Client: The target is an archaeal DUF424 domain-containing protein: MVLIKIHKAYREIVAVCDPELIGKKFEEGKRQLEVNEQFFKGKEMDEEEAIELLKEKFVDDACFNFVGENAVKVGIKAGLIDEKEGIMKIQGIPYALYLI

The starting nanobody, numbered sequentially along its chain, is: EVQLVESGGGLVQPGGSLRLSCAASGVTFSDNAMGWFRQAPGKGREFVATHSTVGGSVRTNYADSVKGRFTISRDNAGNSVYLQMNSLRAEDTAVYYCLFQGPSDGGGNEINDYWGQGTQVTVSS

Predicted starting complex, target first:
């Protein structure tokens, strides 16, 4: 299960996170990762439902923000995250971005 | 807060060249993208080119209409992006906007877009 929230600006921004990470803040050296509720707390979806939505939004030129093991796994399966080079970690928490 | 300063626009004849520059200040997160969009009179804002760095990997993208003529590059030290525009045509006439896209200050993982005020490029015979 993941949370997915879609933000609209000049293009869509899709926030994806593991539900248990909401509201938590992680720090490592100069880096910080805050799982801000206003940005990440969206609709709960299972893996298959999430993958289908992400592929749809990718075709629409959306950007993506993934936080957590399940979120990153879904992003890899949707073809949005390069497993070898695209995953970063902070305090053991994986995260990834897909930017314009 | 990210702030953008654009330069390099102007008037040029068809077949000429221009180099646009955009300097970003207030950048605190290394994973980000910078790029260029343009807007011709009476039209919507159009993607031109991007340079993004995520996890140390660099990716560039170009609109089909500019491939082979425009080159985006980035200064590793200065958080500046450049657009070298060669073989300019009348249809390249537009206001060119710099885009910075990345996580906000303070360590949030939110993605925000920041736009410059634009610089006019006019290609006139």
């Amino acid at each position: 299960m993941v949370l997915i929230k879609i933000h609209k600006a000049y293009r869509e921004i899709v926030a994806v996170c593991d539900p248990e990470l909401i509201g938590k803040k992680f720090e490592e050296g100069k880096r910080q990762l805050e799982v801000n509720e206003q940005f990440f707390k969206g609709k709960e979806m299972d893996e298959e439902e999430a993958i289908e939505l992400l592929k749809e939004k990718f075709v629409d030129d959306a950007c993506f923000n993934f936080v957590g093991e399940n979120a990153v796994k879904v992003g890899i399966k949707a073809g949005l995250i390069d497993e070898k080079e695209g995953i970063m970690k902070i305090q053991g928490i994986p995260y990834a971005l897909y930017l314009i | 807060e990210v702030q953008l300063v654009e330069s390099g626009g102007g008037l040029v004849q068809p077949g000429g060249s221009l180099r646009l520059s955009c300097a970003a200040s207030g950048v605190t997160f290394s994973d980000n993208a910078m790029g260029w969009f343009r807007q011709a009179p009476g039209k919507g804002r159009e993607f031109v080119a991007t340079h993004s760095t995520v996890g140390g990997s660099v990716r560039t993208n170009y609109a089909d209409s500019v491939k082979g003529r425009f080159t985006i590059s980035r200064d590793n030290a200065g958080n500046s992006v450049y657009l070298q525009m060669n073989s300019l045509r009348a249809e390249d006439t537009a206001v060119y906007y710099c885009l910075f896209q990345g996580p906000s200050d303070g360590g949030g993982n939110e993605i925000n877009d920041y736009w410059g005020q634009g610089t006019q490029v006019t290609v006139s015979s």

Consultant: All the structures and outcomes here are computed predictions, with no experimental test behind them.

Client: What do Q101F and I111S do in the first round?

Consultant: Both sit in the binder's CDR3. Gln101 rests against target Leu99 and Ile100, hydrogen-bonding to the latter's backbone, while Ile111 contacts target Ile13, Asn65, Leu97 and Leu99. The variant scores below the start, which remains the running best. No reliable pose emerges, but phenylalanine cannot make that hydrogen bond and serine offers little hydrophobic surface, so either could be responsible.

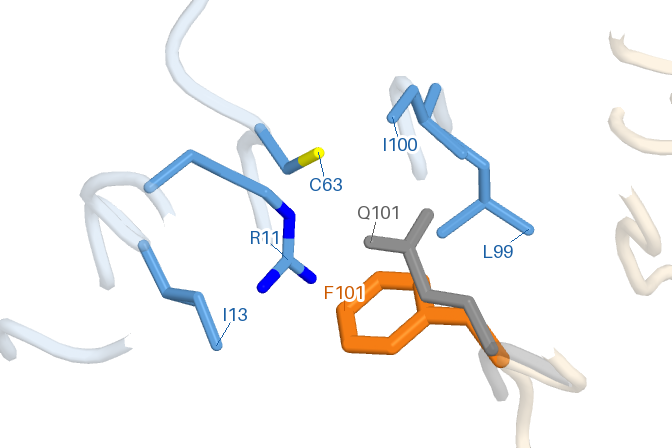
Q101F is overlaid on the earlier pose near target Cys63, Leu99 and Ile100, with the old side chain gray, the new one orange and target residues blue. In every panel, a dashed line is a polar contact in that particular model; the text follows the consensus of the predictions, so the two can differ.

Client: What about N109P?

Consultant: Asn109 in CDR3 touches target Leu33 and Phe40, and its backbone hydrogen-bonds to target Asn65. Predicted affinity is lower, so the swap is dropped. The binder's placement becomes uncertain. Proline lacks an amide hydrogen and restricts the backbone, which may disturb this loop.

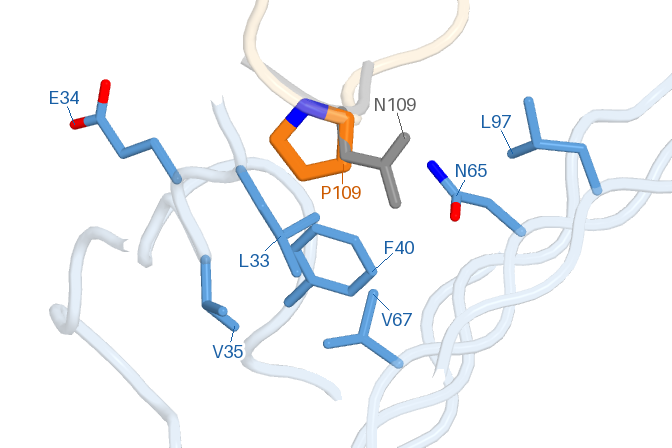
N109P is shown with target Leu33, Phe40 and Asn65.

Client: How do F29Y, A33R and V54P fare together?

Consultant: In CDR1, Phe29 grazes target Gln32 and Tyr95, and Ala33 meets target Leu99. Val54 in CDR2 lies against target Leu97 and Leu99. The modelled interaction gets weaker, and the start stays. Without a dependable pose, I can only suggest that arginine crowds a hydrophobic spot or proline distorts CDR2.

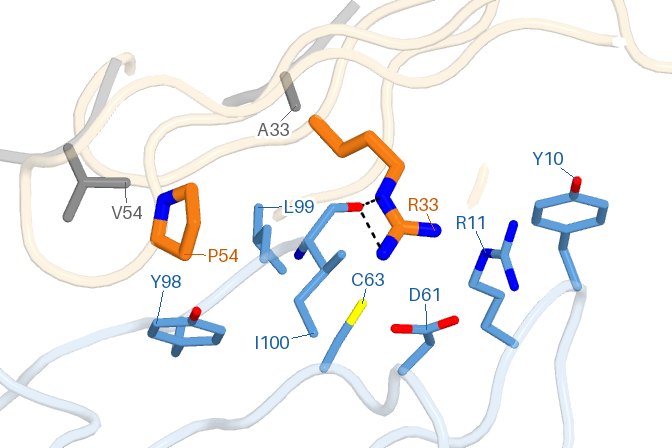
A33R and V54P appear with target Tyr98, Leu99 and Ile100.

Client: And R59Y with I111V?

Consultant: Arg59 in CDR2 leans on target Tyr98 and hydrogen-bonds to the backbone of target Leu99, whose hydrophobic patch Ile111 also touches. The pair is expected to reduce affinity and is set aside. There is no trustworthy structure, though losing arginine's hydrogen bond is a plausible cost.

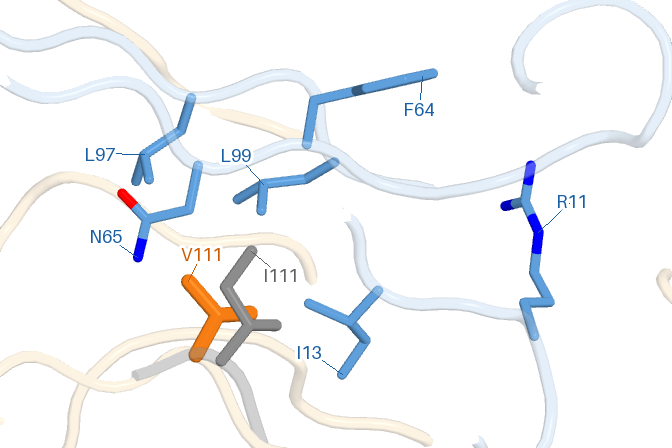
I111V is drawn among target Ile13, Asn65, Leu97 and Leu99.

Client: Suppose I111V comes with D31E instead?

Consultant: Asp31 in CDR1 only brushes target Met88, Leu97 and Leu99, and Ile111 sits as before. Predicted affinity is about the same, so the start is retained. Glu31 reaches target Met88, while Val111 keeps target Ile13, Asn65 and Leu99 but loses Leu97. Valine seems tolerable, which casts suspicion on R59Y in the previous round.

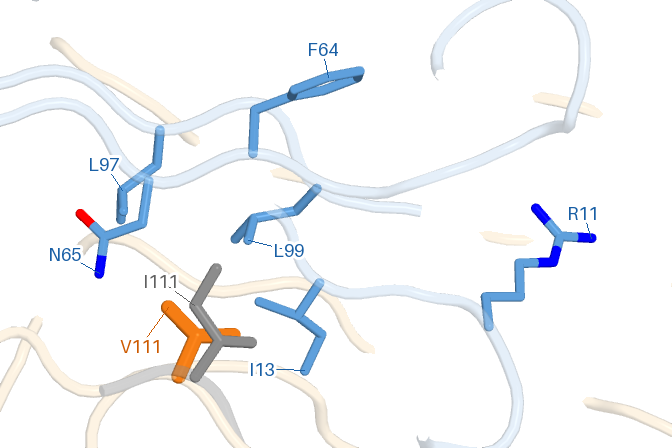
I111V is seen beside target Ile13, Phe64, Asn65, Leu97 and Leu99.

Client: What happens with V54W and E110W?

Consultant: Val54 covers target Leu97 and Leu99, and Glu110 in CDR3 touches target Phe39. This scores about level with the running best, and neither swap is kept. Trp54 spreads over target Gly86, Met88, Ala96 and Leu97, while Trp110 stays on Phe39. Hydrogen bonds to target Tyr10 appear elsewhere, but one to target Glu85 goes, as does packing on target Ile13. Gains and losses may cancel.

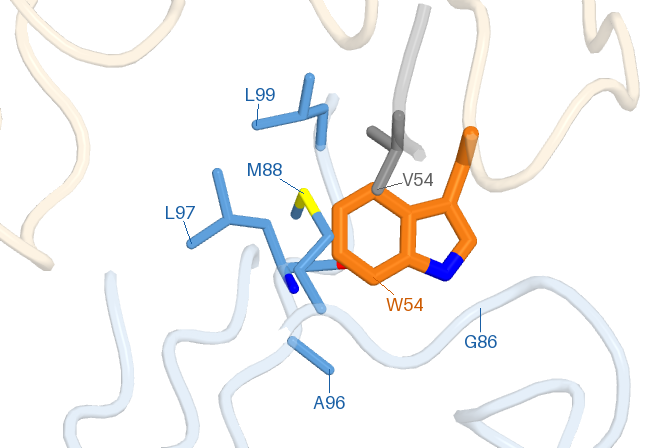
V54W is displayed with target Gly86, Met88, Ala96 and Leu97.

Client: How about N32W and G106N?

Consultant: Asn32 in CDR1 has only a glancing contact with target Leu99, as does Gly106 in CDR3 with target Gln32. The variant is predicted to bind more weakly and is discarded. Its pose is unresolved, and those faint contacts don't explain the loss.

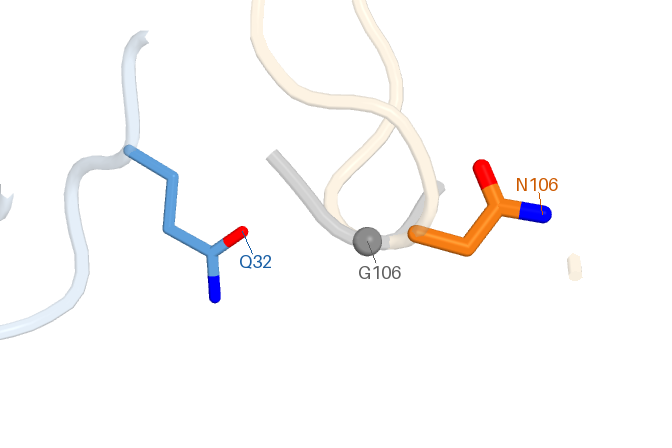
G106N is pictured with target Gln32.

Client: What does D31G do alone?

Consultant: It removes the binder aspartate that skims target Met88, Leu97 and Leu99. Predicted affinity is higher, making this the running best. Gly31 hardly touches them either, but other contacts shift. Binder Gly56 and Glu110 gain hydrogen bonds to target Glu85 and Asn36 respectively, binder Ser57 moves from target Glu85 to Asp82, and binder Trp115 leaves target Tyr10. Added flexibility may let the loops settle differently.

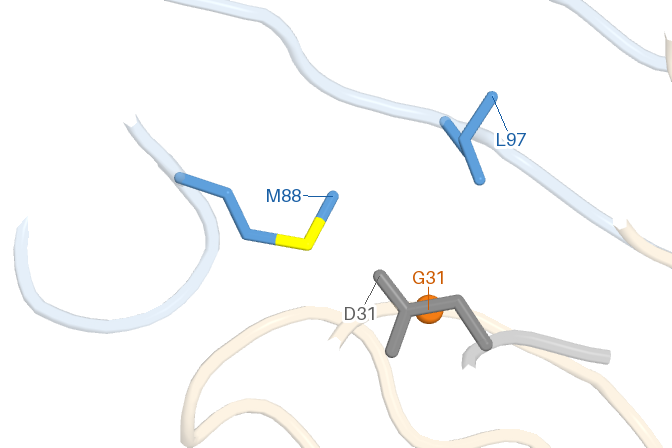
D31G is shown near target Met88 and Leu97.

Client: On that background, what about S30D and A33Y?

Consultant: These CDR1 residues both meet hydrophobic side chains, Ser30 at target Met88 and Ala33 at target Leu99. The pair scores far below the running best and is dropped, with no convincing pose. Both large replacements for Ala33 accompany losses, suggesting limited room, although neither is tested alone.

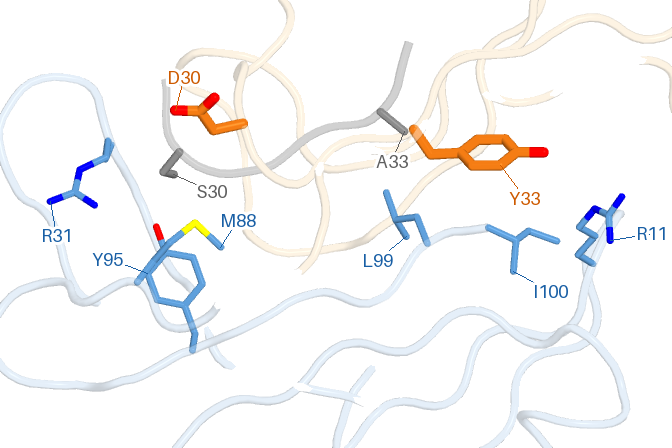
S30D and A33Y appear with target Met88, Tyr95, Leu99 and Ile100.

Client: What comes of G31E, G55P and I111V?

Consultant: Gly31 makes little contact, Gly55 in CDR2 grazes target Glu85 and Met88, and Ile111 occupies the patch around target Leu99. The modelled interaction gets stronger, and all three carry forward. Glu31 and Pro55 both meet target Met88, Val111 holds target Ile13, Asn65 and Leu99, and binder Gln101 gains target Cys63, although binder Thr50 and Gly56 lose hydrogen bonds. Since Glu31 with Val111 was neutral earlier, proline is the likeliest contributor, perhaps by stiffening CDR2 against the methionine.

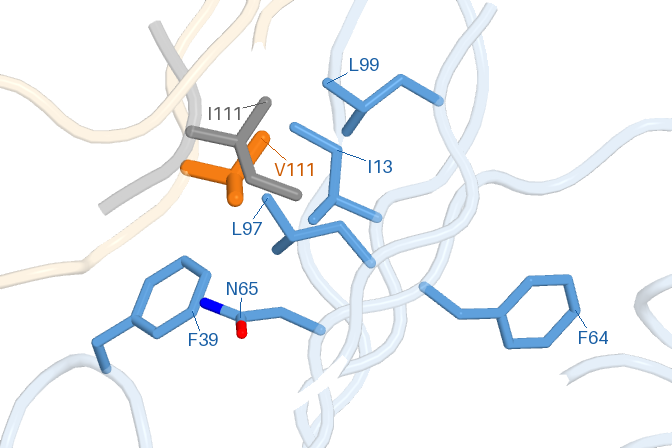
I111V is viewed with target Ile13, Phe39, Asn65, Leu97 and Leu99.

Client: And V54I with G107S?

Consultant: Val54 still rests on target Leu97 and Leu99, while Gly107 in CDR3 has no steady partner at this stage. Predicted affinity is much lower, so the running best stands. Ile54 touches the same leucines, Ser107 finds no lasting contact, and binder Asn109 gains target Phe40. The contacts don't account for so large a drop.

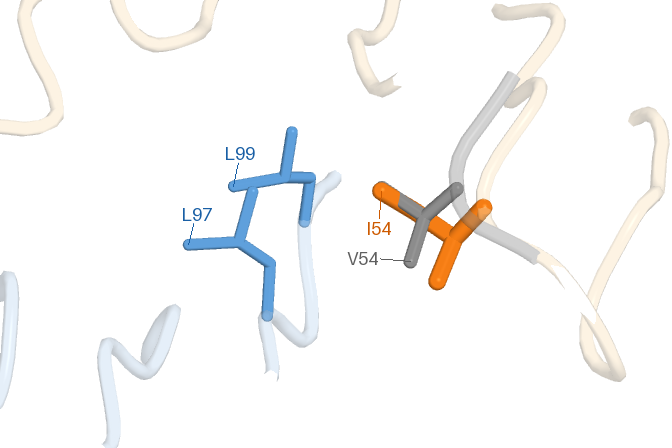
V54I is drawn beside target Leu97 and Leu99.

Client: How does the round with S52V, G56R and D113L go?

Consultant: In CDR2, Ser52 lightly touches target Leu99 and Ile100, and Gly56 skirts target Asp82, Glu85 and Gly86. Asp113 in CDR3 hydrogen-bonds to the backbone of target Tyr10. The trio is expected to reduce affinity sharply and is rejected. The binder cannot be placed reliably. Leucine's side chain would forfeit that hydrogen bond, and the other swaps might crowd CDR2.

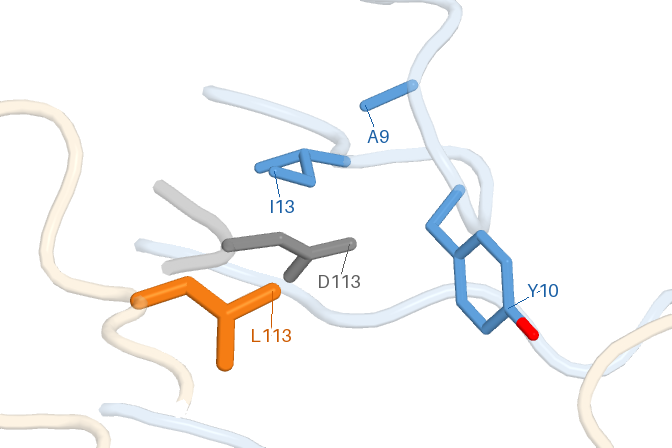
D113L is shown with target Ala9, Tyr10 and Ile13.

Client: What about S52K, Q101T and G108F?

Consultant: Ser52 borders target Leu99 and Ile100. Gln101 contacts both, plus target Cys63, and bonds to the Ile100 backbone, while Gly108 in CDR3 brushes target Glu34. This variant is predicted to bind far more weakly, and nothing is kept. Its geometry is uncertain, but threonine may be too short for glutamine's bond, and lysine may suit its hydrophobic neighbors poorly.

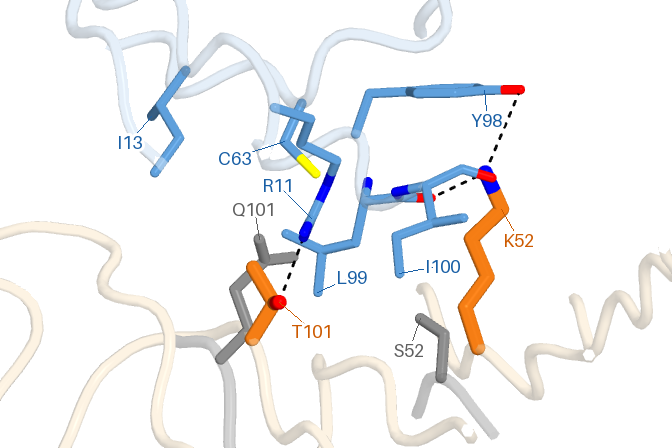
Q101T and S52K are pictured with target Cys63, Tyr98, Leu99 and Ile100.

Client: What does V54L do by itself?

Consultant: It lengthens the binder side chain lying on target Leu97 and Leu99. The modelled interaction gets much weaker, so valine stays. Leu54 keeps both partners and binder Pro55 gains target Gly86, but framework Phe37 loses target Ile100. Leucine may shift how the binder sits. Size alone is an unlikely explanation, since tryptophan was tolerated here in an earlier pair.

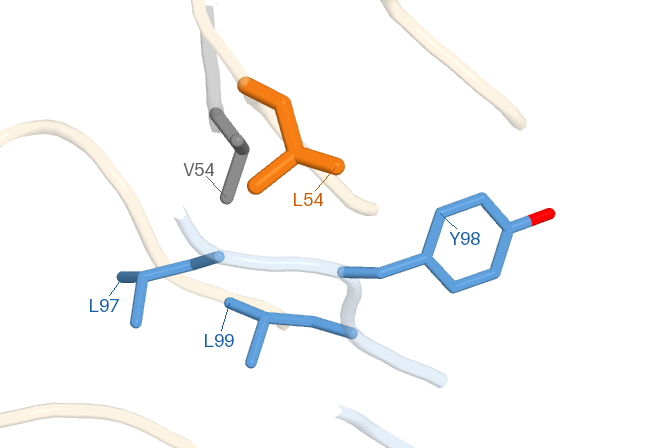
V54L appears alongside target Leu97, Tyr98 and Leu99.

Client: How do G108K and E110L compare with the running best?

Consultant: Gly108 scarcely reaches target Glu34, while Glu110 hydrogen-bonds to target Asn36 and touches Phe39. The pair scores above it, and both are adopted. Leu110 lies against a different patch, target Leu33, Tyr95 and Leu97, whereas Lys108 merely grazes target Gln32. Binder Phe29 gains target Lys30 and framework Phe47 gains target Arg11 and Ile100, though some packing is lost, including binder Pro55 on target Met88. Burying leucine among hydrophobic residues probably helps, but the swaps aren't separated.

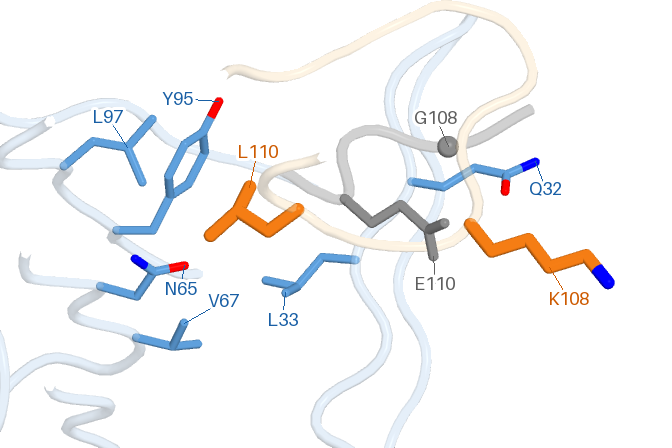
E110L and G108K are shown, with the two binders overlaid, near target Gln32, Leu33, Tyr95 and Leu97.

Client: What follows from S57R and D105E?

Consultant: Ser57 in CDR2 now just skims target Tyr98, and Asp105 in CDR3 forms a salt bridge with target Lys30. Together the swaps are expected to enhance affinity, and they join the running best. Arg57 lies along target Tyr98 and hydrogen-bonds to the backbones of target Gly79 and Leu80. Glu105 still touches Lys30 without the salt bridge, and binder Pro55 picks up target Gly86 and Met88. Arginine's reach toward backbone carbonyls seems the likelier cause, though it isn't tested alone.

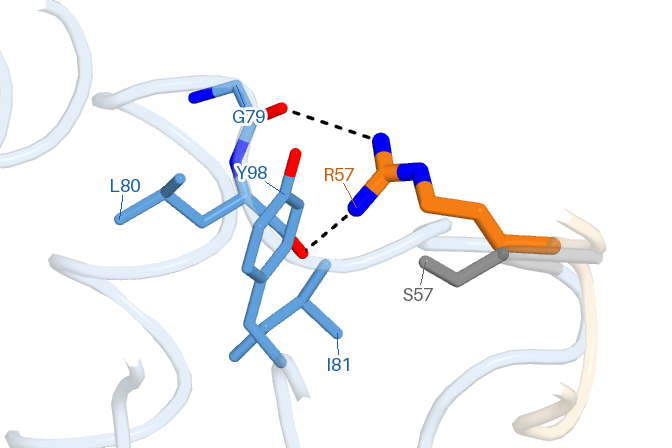
S57R is displayed with target Gly79, Leu80, Ile81 and Tyr98.

Client: And T28N, S52F and L110W?

Consultant: Thr28 in CDR1 brushes target Lys30, Ser52 borders target Leu99 and Ile100, and Leu110 covers target Leu33, Tyr95 and Leu97. Predicted affinity is far lower, so none is retained. Yet Asn28 meets target Lys30, Phe52 contacts target Leu97, Tyr98 and Leu99, and Trp110 adds target Phe39, Phe40, Asn65 and Val67. Meanwhile binder Phe29, Phe47 and Val54 lose target Lys30, Arg11 and Leu97 respectively. The bulky rings may make their contacts by displacing others.

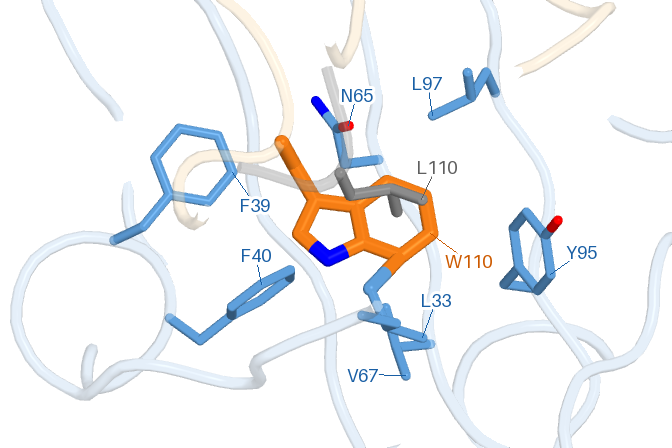
L110W is drawn among target Leu33, Phe39, Phe40, Tyr95 and Leu97.

Client: Which design comes out best overall?

Consultant: The one from the S57R and D105E round, which is predicted to bind far more tightly than the start. It carries D31E, G55P, S57R, D105E, G108K, E110L and I111V, and its interface is modelled with confidence: EVQLVESGGGLVQPGGSLRLSCAASGVTFSENAMGWFRQAPGKGREFVATHSTVPGRVRTNYADSVKGRFTISRDNAGNSVYLQMNSLRAEDTAVYYCLFQGPSEGGKNLVNDYWGQGTQVTVSS

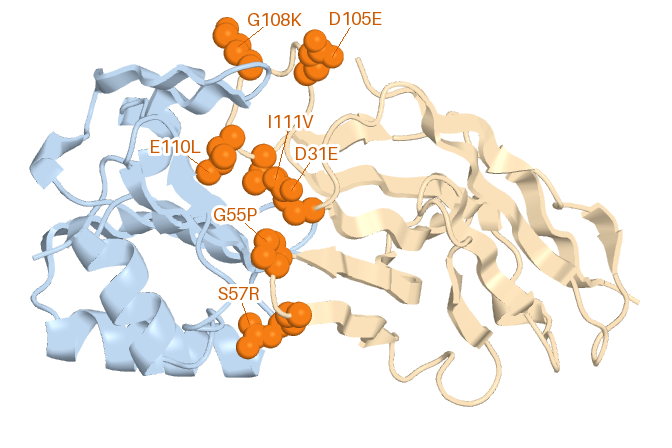
The whole complex shows the target in pale blue and the binder in pale orange, with side chains that differ from the start as orange spheres.

Client: So what does this target want from a binder?

Consultant: The predictions favor well-fitted hydrophobic cover for the target's end, from Leu97 to Ile100. Binder Ala33, Val54, Pro103 and Val111 meet the leucines, while binder Phe37, Phe47, Thr50 and Leu99 surround target Ile100. Binder Thr50, Arg59 and Gln101 hydrogen-bond to that stretch's backbone, and binder Gln101 and Asp113 bond to target Tyr10.

Around this core, they favor proline at binder position 55 against target Met88, arginine at 57 reaching the backbone of target Gly79 and Leu80, and leucine at 110 on target Leu33, Tyr95 and Leu97, though each arrives with other swaps.

The clearest things to avoid in the binder are leucine at 54 and proline at 109, each unfavorable alone. More tentatively, the predictions favor keeping positions 33 and 52 small, preserving the hydrogen-bonding side chains at 59, 101 and 113, and avoiding bulk that adds contacts at the expense of existing ones.